Researcher: How does this minibinder sit on its target, an HTH LysR-type domain-containing protein?

Target: MEIRWLEDFLALARTRHFSRAAEEQNVTQPTFSRRIKLLEEEMGTTLINRQTLPLSLTPAGEAFLGMCHDVTRRVEVARQRLAQMAEEQAGQLRLGAPQGLLTSFLPHWLANWESPPPLVPYLRATAWLMGDYFHALASGEIDIAICYWPVSGSPLELANDETEYVVLGRERFMPVCLPNDKGNPRFALDNGKSGPLPLIAYHPRGMIDAAIRAHLDRLGDCPTLTVLNESIQSGNIRELVMLGYGLGWLPERSLGNALTNGELVPAGHQRWNVEFEIRLYRHLSTGRASVDDAWQQIREHCRDSGMTE

Starting binder: DEARRARRRRLRSVFRWMLNIAAEQGRISEEEKEEFMDEFDRRADSGEGDPDEVLERLLQRVFQ

Structure prediction before any mutation:
């Protein structure tokens, strides 16, 4: 059995078409099909139901999919760790960042530096949950992590005891939705007589969802919210809100002209907003001098720039 | 004014840097990197949008 057969299987499961999967794997369809057949022979069972349109996995194929993800991920982590040995010699820092901060905050923060620290975004981390960042810090998979941290405190228990942080800035998450024909919110939080409101939510095990729910609990008068969809990424939530499926909390920084143009409206008064710090974390037991040096530069920059609140 | 143009140039430089990282890590091709750079320049030069908003939306597509 070869690792590339597992990668072929993942490509087939994702695309559901032999020709598309073969193209992704840079091989001919006959070669690709032969590799899938060899994998099935090695596993001693069929993994693909070829008689459905689009093609589907057998029950054995569904069970095998999880193992393929685990094995290929472990191989990639090992390969990245070996490449990191050269990067560590060059003094580069791997940054774990959720997509929202990577796209809406980090570019502006870096643009304020004359000579920024040697950060390299670790793009595998863009869809991680908060606990994953702290575990990756502890294991050395990343050197620093940027995250949203509720001003009211974390409602989650996290493995962050052996860490320190600096505050890079603040972010306000606002509930927004499409307007109705009269320019009022289609889904209004301040209308106590309204029925269940459709919510486009963050992942239920994520920090942002937990902070929003804790805030709503403290307010005590939120209408019933029915979750229609969940996403780790605020961009996906924004797209569904823009299509009119529901209301969602979005970072104010990402709303831009949509609010001023009336494409989106607040779903309620400012009391429904949730306040976050933007924190940068490191693990205290990381003994690399380049990380210590960059961390000190960042702390001094934050002090001199007045970015902390 | 001049301060706004200087900020736009710095944002463009950061965008190119982030696209280089995305290409090096296999998220996008070198051809896609150039297409994203061309789109940023077109939208920023036309004045049809806030460069900060254009940057964010393009990065969301890159890292999606």
């Amino acid at each position: 059995m070869e690792i590339r057969w597992l990668e072929d299987f993942l490509a087939l499961a994702r695309t559901r078409h032999f020709s598309r999967a073969a193209e992704e794997q840079n091989v001919t369809q006959p070669t690709f099909s032969r590799r899938i057949k060899l994998l099935e022979e090695e596993m001693g069972t069929t993994l693909i139901n070829r008689q459905t349109l689009p093609l589907s996995l057998t029950p054995a194929g569904e069970a095998f999919l999880g193992m393929c993800h685990d094995v290929t991920r472990r191989v990639e982590v090992a390969r990245q760790r070996l490449a990191q040995m050269a990067e560590e010699q060059a003094g580069q820092l791997r940054l774990g960042a959720p997509q929202g901060l990577l796209t809406s905050f980090l570019p502006h923060w870096l643009a304020n530096w004359e000579s920024p620290p040697p950060l390299v975004p670790y793009l595998r981390a863009t869809a991680w949950l908060m606990g994953d960042y702290f575990h990756a810090l502890a294991s050395g998979e990343i050197d620093i992590a940027i995250c949203y941290w509720p001003v009211s405190g974390s409602p989650l228990e996290l493995a962050n005891d052996e860490t320190e942080y600096v505050v890079l800035g603040r972010e306000r998450f606002m509930p927004v939705c499409l307007p109705n024909d009269k320019g009022n919110p289609r889904f209004a939080l301040d209308n106590g007589k309204s029925g269940p409101l459709p919510l486009i939510a963050y992942h239920p095990r994520g920090m942002i969802d937990a902070a929003i729910r804790a805030h709503l609990d403290r307010l005590g008068d939120c209408p019933t919210l029915t979750v229609l969809n969940e996403s780790i990424q605020s961009g996906n939530i924004r797209e569904l809100v823009m299509l009119g499926y529901g209301l969602g909390w979005l970072p104010e920084r990402s709303l831009g002209n949509a609010l001023t143009n009336g494409e989106l409206v607040p779903a309620g008064h400012q009391r429904w907003n949730v306040e976050f710090e933007i924190r940068l974390y490191r693990h205290l037991s990381t003994g690399r001098a380049s990380v210590d040096d960059a961390w000190q530069q960042i702390r001094e920059h934050c002090r001199d720039s007045g970015m902390t609140e | 004014d001049e301060a706004r143009r200087a900020r736009r140039r710095r944002l463009r430089s950061v965008f190119r840097w982030m696209l280089n990282i995305a290409a090096e890590q296999g998220r996008i091709s070198e051809e896609e990197k150039e297409e994203f750079m061309d789109e940023f320049d077109r939208r920023a030069d036309s004045g049809e949008g806030d460069p900060d908003e254009v940057l964010e939306r393009l990065l969301q597509r890159v890292f999606q």

Modeller: All structures and outcomes here come from computation, not measurement. Binder helices 1 and 3 cover a largely nonpolar target patch including Leu102, Pro107, Leu110, Ala111, Pro121 and Leu123, with hydrogen bonds around its edge. Residues numbered up to 64 are the binder's; higher ones are the target's.

Researcher: What happens with R10E, D52N and Q60H together?

Modeller: Arg10 hydrogen-bonds to the backbone of target Ala111 and Trp113, Asp52 bonds to His108, and Gln60 rests on Thr103. This mutant is far less likely to bind, by the model, and has no reliable pose. Glutamate cannot donate arginine's hydrogen bonds, though any of the swaps could be responsible.

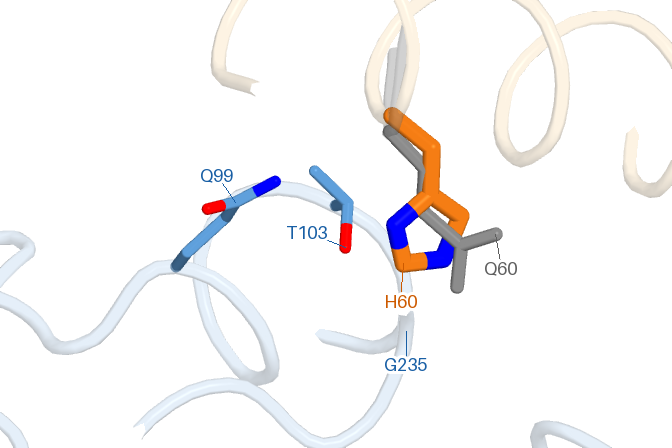
Q60H near target Gln99, Thr103 and Gly235, with the old side chain gray, the new orange and target residues blue. Dashes in these pictures mark polar contacts in a single prediction; the text counts only contacts that most of the models share.

Researcher: And R10F alone?

Modeller: It replaces the same arginine beside Ala111 and Trp113. The modelled interface deteriorates sharply, leaving no trustworthy placement. That stretch of target backbone probably needs a hydrogen-bond donor, which phenylalanine's ring lacks.

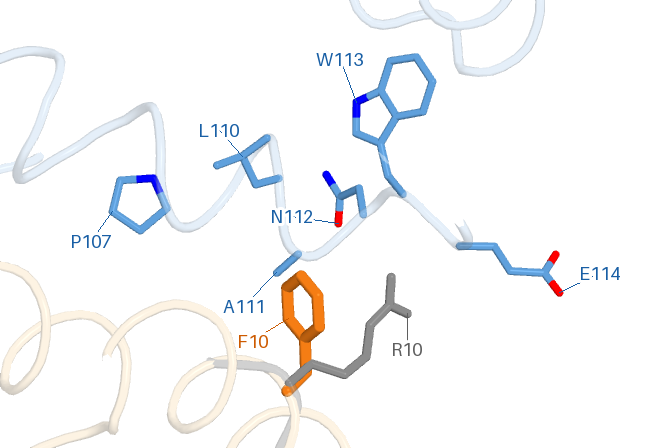
R10F overlaid on the starting pose, near target Ala111 and Trp113.

Researcher: What about L55V?

Modeller: Leu55, in helix 3, leans on target Pro107. The swap is expected to enhance affinity greatly, making this the current lead. Valine keeps that contact, Leu11 reaches Pro107 and Arg57 bonds to the Ser254 backbone, while Asp52 leaves His108 and Leu59 leaves Pro107. The shorter side chain may let the helices settle more favorably.

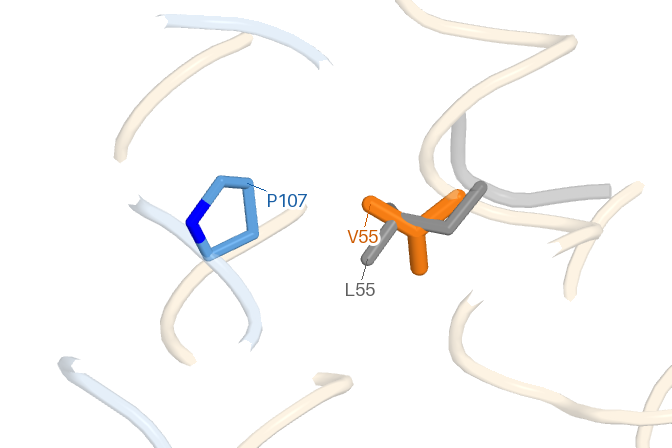
L55V beside target Pro107.

Researcher: How do R10K, V14I and F63L fare on that background?

Modeller: Arg10 holds the Ala111 and Trp113 backbone, Val14 touches Pro107 and Leu110, and Phe63 lies against Gln99, Leu102 and Leu123. The mutant outperforms in silico and becomes the current lead, carrying all these swaps with L55V. Lys10 and Leu63 keep their predecessors' contacts, and the larger Ile14 adds Ala111, although Trp17 and Met18 shed some packing. No swap can be credited individually.

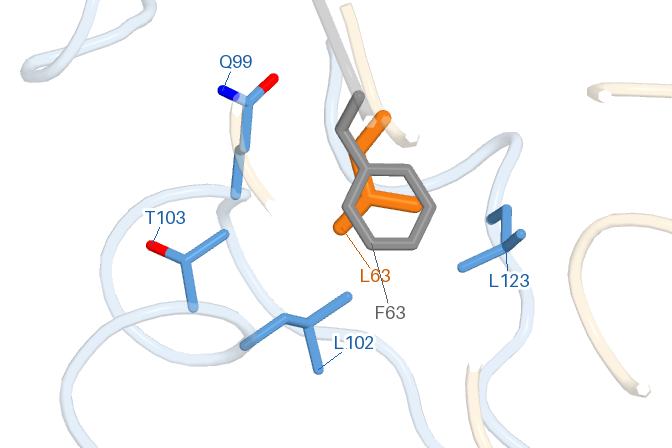
F63L among target Gln99, Leu102, Thr103 and Leu123.

Researcher: What of L11F, E56A and L63G?

Modeller: Leu11 grazes Pro107, His108 and Ala111; Glu56 meets Thr103 and Ser104 and bonds to Ser254; Leu63 covers Gln99, Leu102 and Leu123. Predicted affinity falls steeply, and no convincing pose emerges. Losing a hydrogen bond, removing nonpolar packing or adding bulk at position 11 could each contribute.

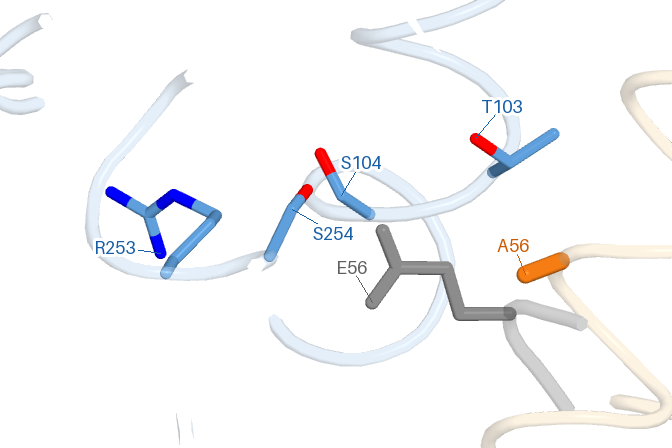
E56A overlaid on the lead's pose, near target Thr103, Ser104, Arg253 and Ser254.

Researcher: And A22E?

Modeller: Ala22 only brushes target Leu123. The mutant underperforms heavily in silico. Glu22 presses against Leu123, but Gln25 loses its bonds to the Pro121 and Leu123 backbone, and Arg7 its bond to His108. A larger, charged group beside that leucine plausibly displaces Gln25.

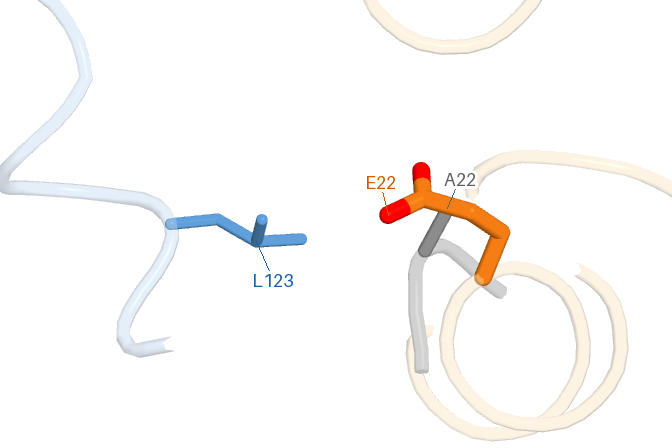
A22E beside target Leu123.

Researcher: What does I21A do next door?

Modeller: Ile21 sits on target Pro121 and Leu123. The modelled interface is about as good as before, so isoleucine stays. Alanine retains only Pro121, but Trp17 gains packing and a backbone bond at Leu119, and Met18 reaches Leu102, perhaps compensating.

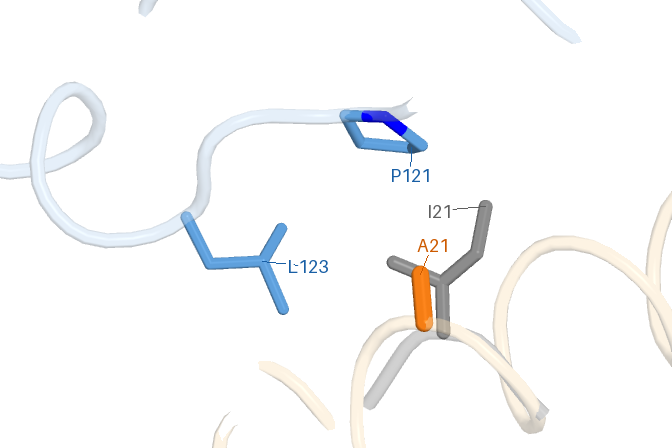
I21A beside target Pro121 and Leu123.

Researcher: Suppose we combine K10R, R27F and E53R?

Modeller: Lys10 bonds to the backbone of Ala111 and Trp113, the loop residue Arg27 to that of Leu123, and Glu53 to Asn257. Together the swaps are expected to reduce affinity. Arg10 misses Trp113, Phe27 touches Leu123 without bonding, and Arg53 trades Asn257 for a position near the target's positive Arg238. Lost hydrogen bonds and repulsion are both plausible causes.

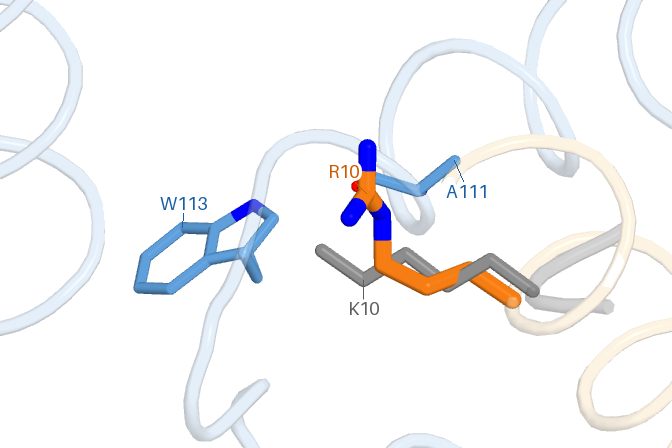
K10R beside target Ala111 and Trp113.

Researcher: And K10R with S13A and R57E?

Modeller: Besides Lys10's backbone bonds, this involves Ser13, which has no lasting target contact, and Arg57, which lies against Arg238 despite their like charges. By the model, the mutant is less likely to bind. Arg10 keeps only its Ala111 bond, Arg7 loses His108, and neither Ala13 nor Glu57 engages the target steadily. The charge reversal yields no salt bridge, and the cause remains unresolved.

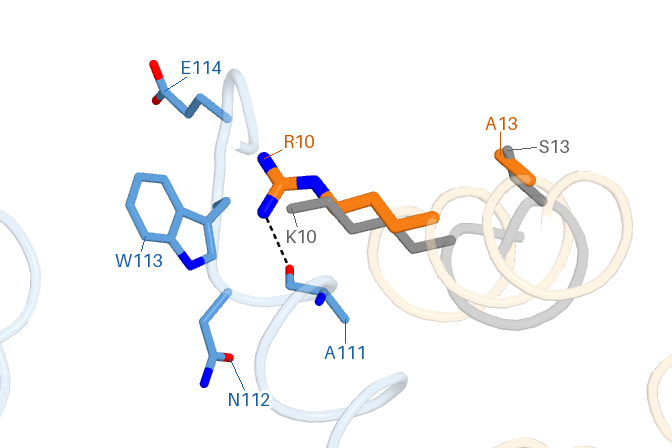
K10R and S13A near target Ala111, Asn112, Trp113 and Glu114.

Researcher: How about L11E, R57W and L63I?

Modeller: Leu11 skims Pro107, His108 and Ala111, Arg57 meets Arg238, and Leu63 contacts Gln99, Leu102 and Leu123. The modelled interface deteriorates severely, with no dependable pose. Charge near a nonpolar surface, a bulky ring or altered branching might each interfere.

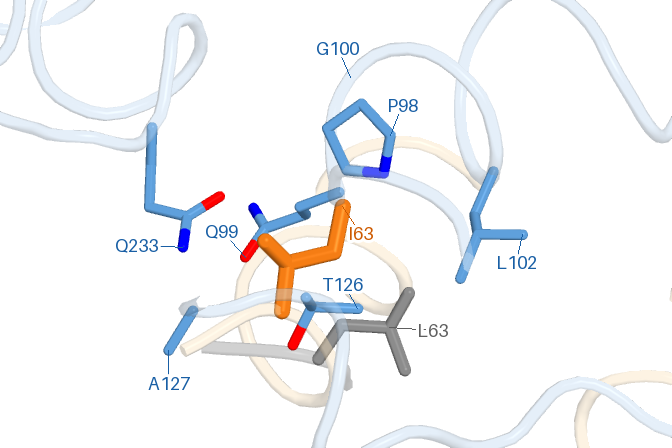
L63I overlaid on the lead's pose, near target Gln99, Leu102 and Thr126.

Researcher: What about L63E by itself?

Modeller: This replaces the leucine lying against Gln99, Leu102 and Leu123. Binding becomes much less likely, by the model, which cannot place the binder with confidence. Burying a carboxylate against target leucines is probably costly, consistent with phenylalanine and leucine both being accommodated here.

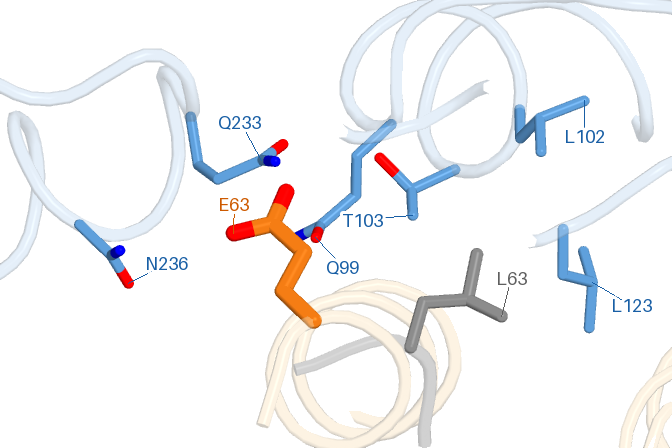
L63E overlaid on the lead's pose, near target Gln99, Leu102, Thr103 and Leu123.

Researcher: And Q60R?

Modeller: Gln60 rests on target Thr103. Expected affinity is essentially unchanged, and the current lead stands. Arg60 keeps Thr103 and approaches Arg238 as Arg57 withdraws, while Glu53 bonds to the Asn257 backbone and Leu63's backbone to Gln99. One like-charge pairing seems simply to replace another.

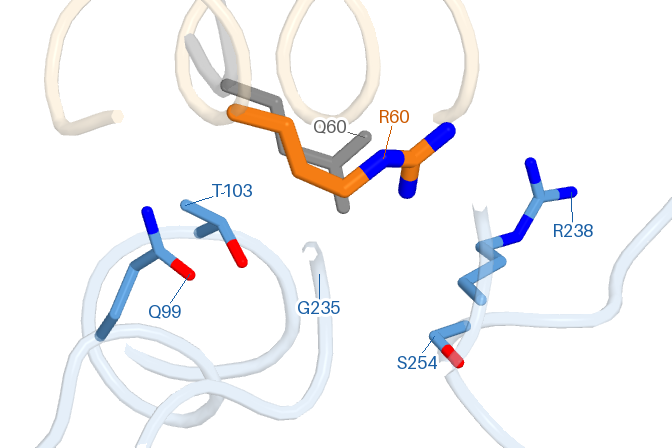
Q60R near target Gln99, Thr103, Arg238 and Ser254.

Researcher: What does R43M change?

Modeller: Arg43, in helix 2, has no persistent target contact. The mutant performs about equally in silico and is not kept. Methionine makes no steady contact either, presumably because this position lies outside the interface.

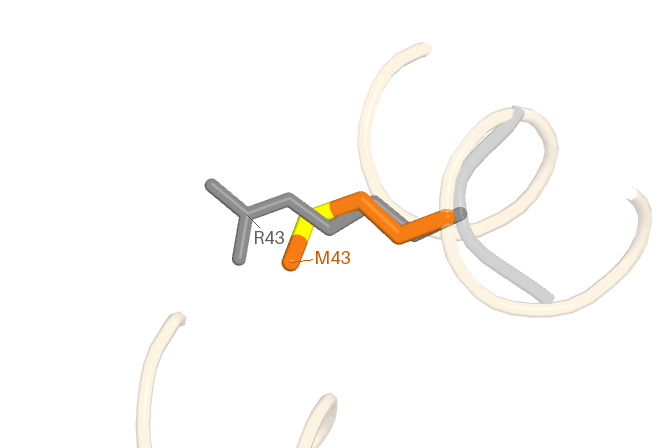
R43M, with no target residue close enough to draw.

Researcher: How do R7V, K10V and R57L fare?

Modeller: Arg7 bonds to His108, Lys10 to the Ala111 and Trp113 backbone, and Arg57 contacts Arg238. A large drop in affinity is expected, and the pose becomes unreliable. Valine side chains cannot make those hydrogen bonds, echoing R10F, though the swaps' separate effects are unknown.

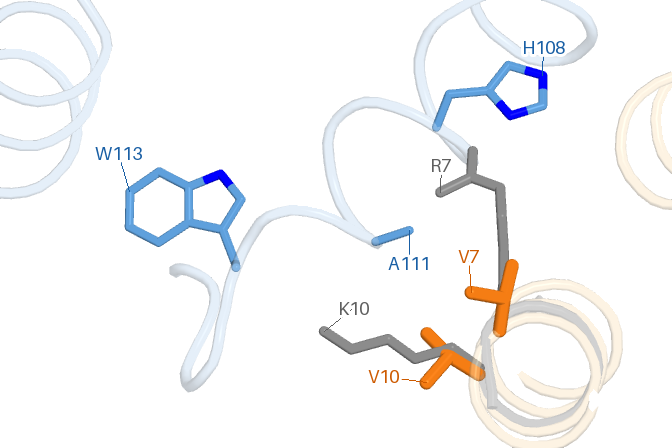
K10V and R7V overlaid on the lead's pose, near target His108, Ala111 and Trp113.

Researcher: And K10R, I14V and E56H?

Modeller: Lys10 bonds to Ala111 and Trp113, Ile14 covers Pro107, Leu110 and Ala111, and Glu56 bonds to Ser254. This mutant underperforms by a wide margin in silico. Arg10 misses Trp113, Val14 loses Ala111, and His56 touches Thr103, Ser104 and Ser254 without the hydrogen bond. Arg10 and Val14 were both present in the L55V mutant, so His56 is a natural suspect, but it is not isolated.

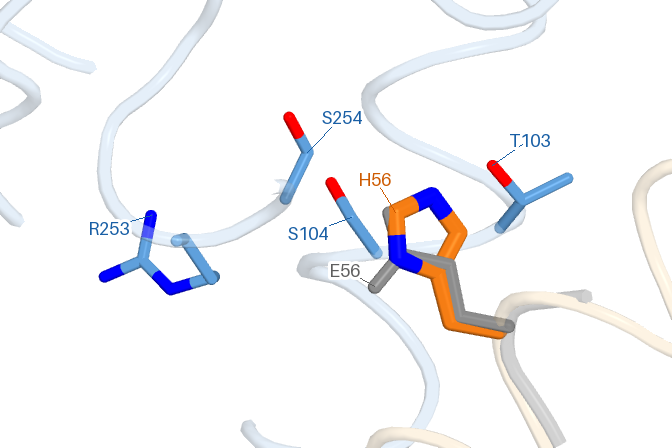
E56H near target Thr103, Ser104, Arg253 and Ser254.

Researcher: Which design comes out best overall?

Modeller: The one carrying R10K, V14I, L55V and F63L, which far outperforms the start in silico and has a confidently predicted interface.

Its sequence: DEARRARRRKLRSIFRWMLNIAAEQGRISEEEKEEFMDEFDRRADSGEGDPDEVVERLLQRVLQ

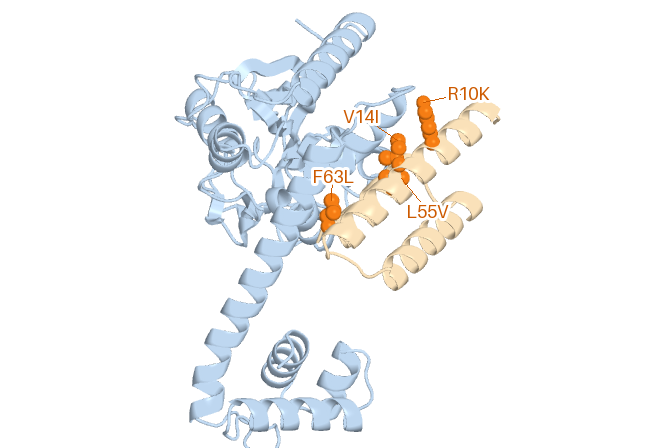
The final complex, with the target pale blue, the binder pale orange and side chains differing from the start as orange spheres.

Researcher: So what does this target want from a binder?

Modeller: The predictions favor nonpolar side chains over its nonpolar patch: Ile14 and Trp17 around target Leu110, valine rather than leucine at 55 against Pro107, and leucine or phenylalanine at 63 against Leu102 and Leu123. Around the edge they favor hydrogen-bond donors facing target backbone, namely lysine or arginine at 10, Gln25 and Arg27. The best design also pairs Arg7 with His108, Glu53 with Asn257 and Glu56 with Ser254, though these are only changed in combinations. Positions 21, 43 and 60 each tolerate the swap tried. The predictions argue against an aromatic ring in place of the donor at 10, and against glutamate at 22 or 63, beside the target's leucines.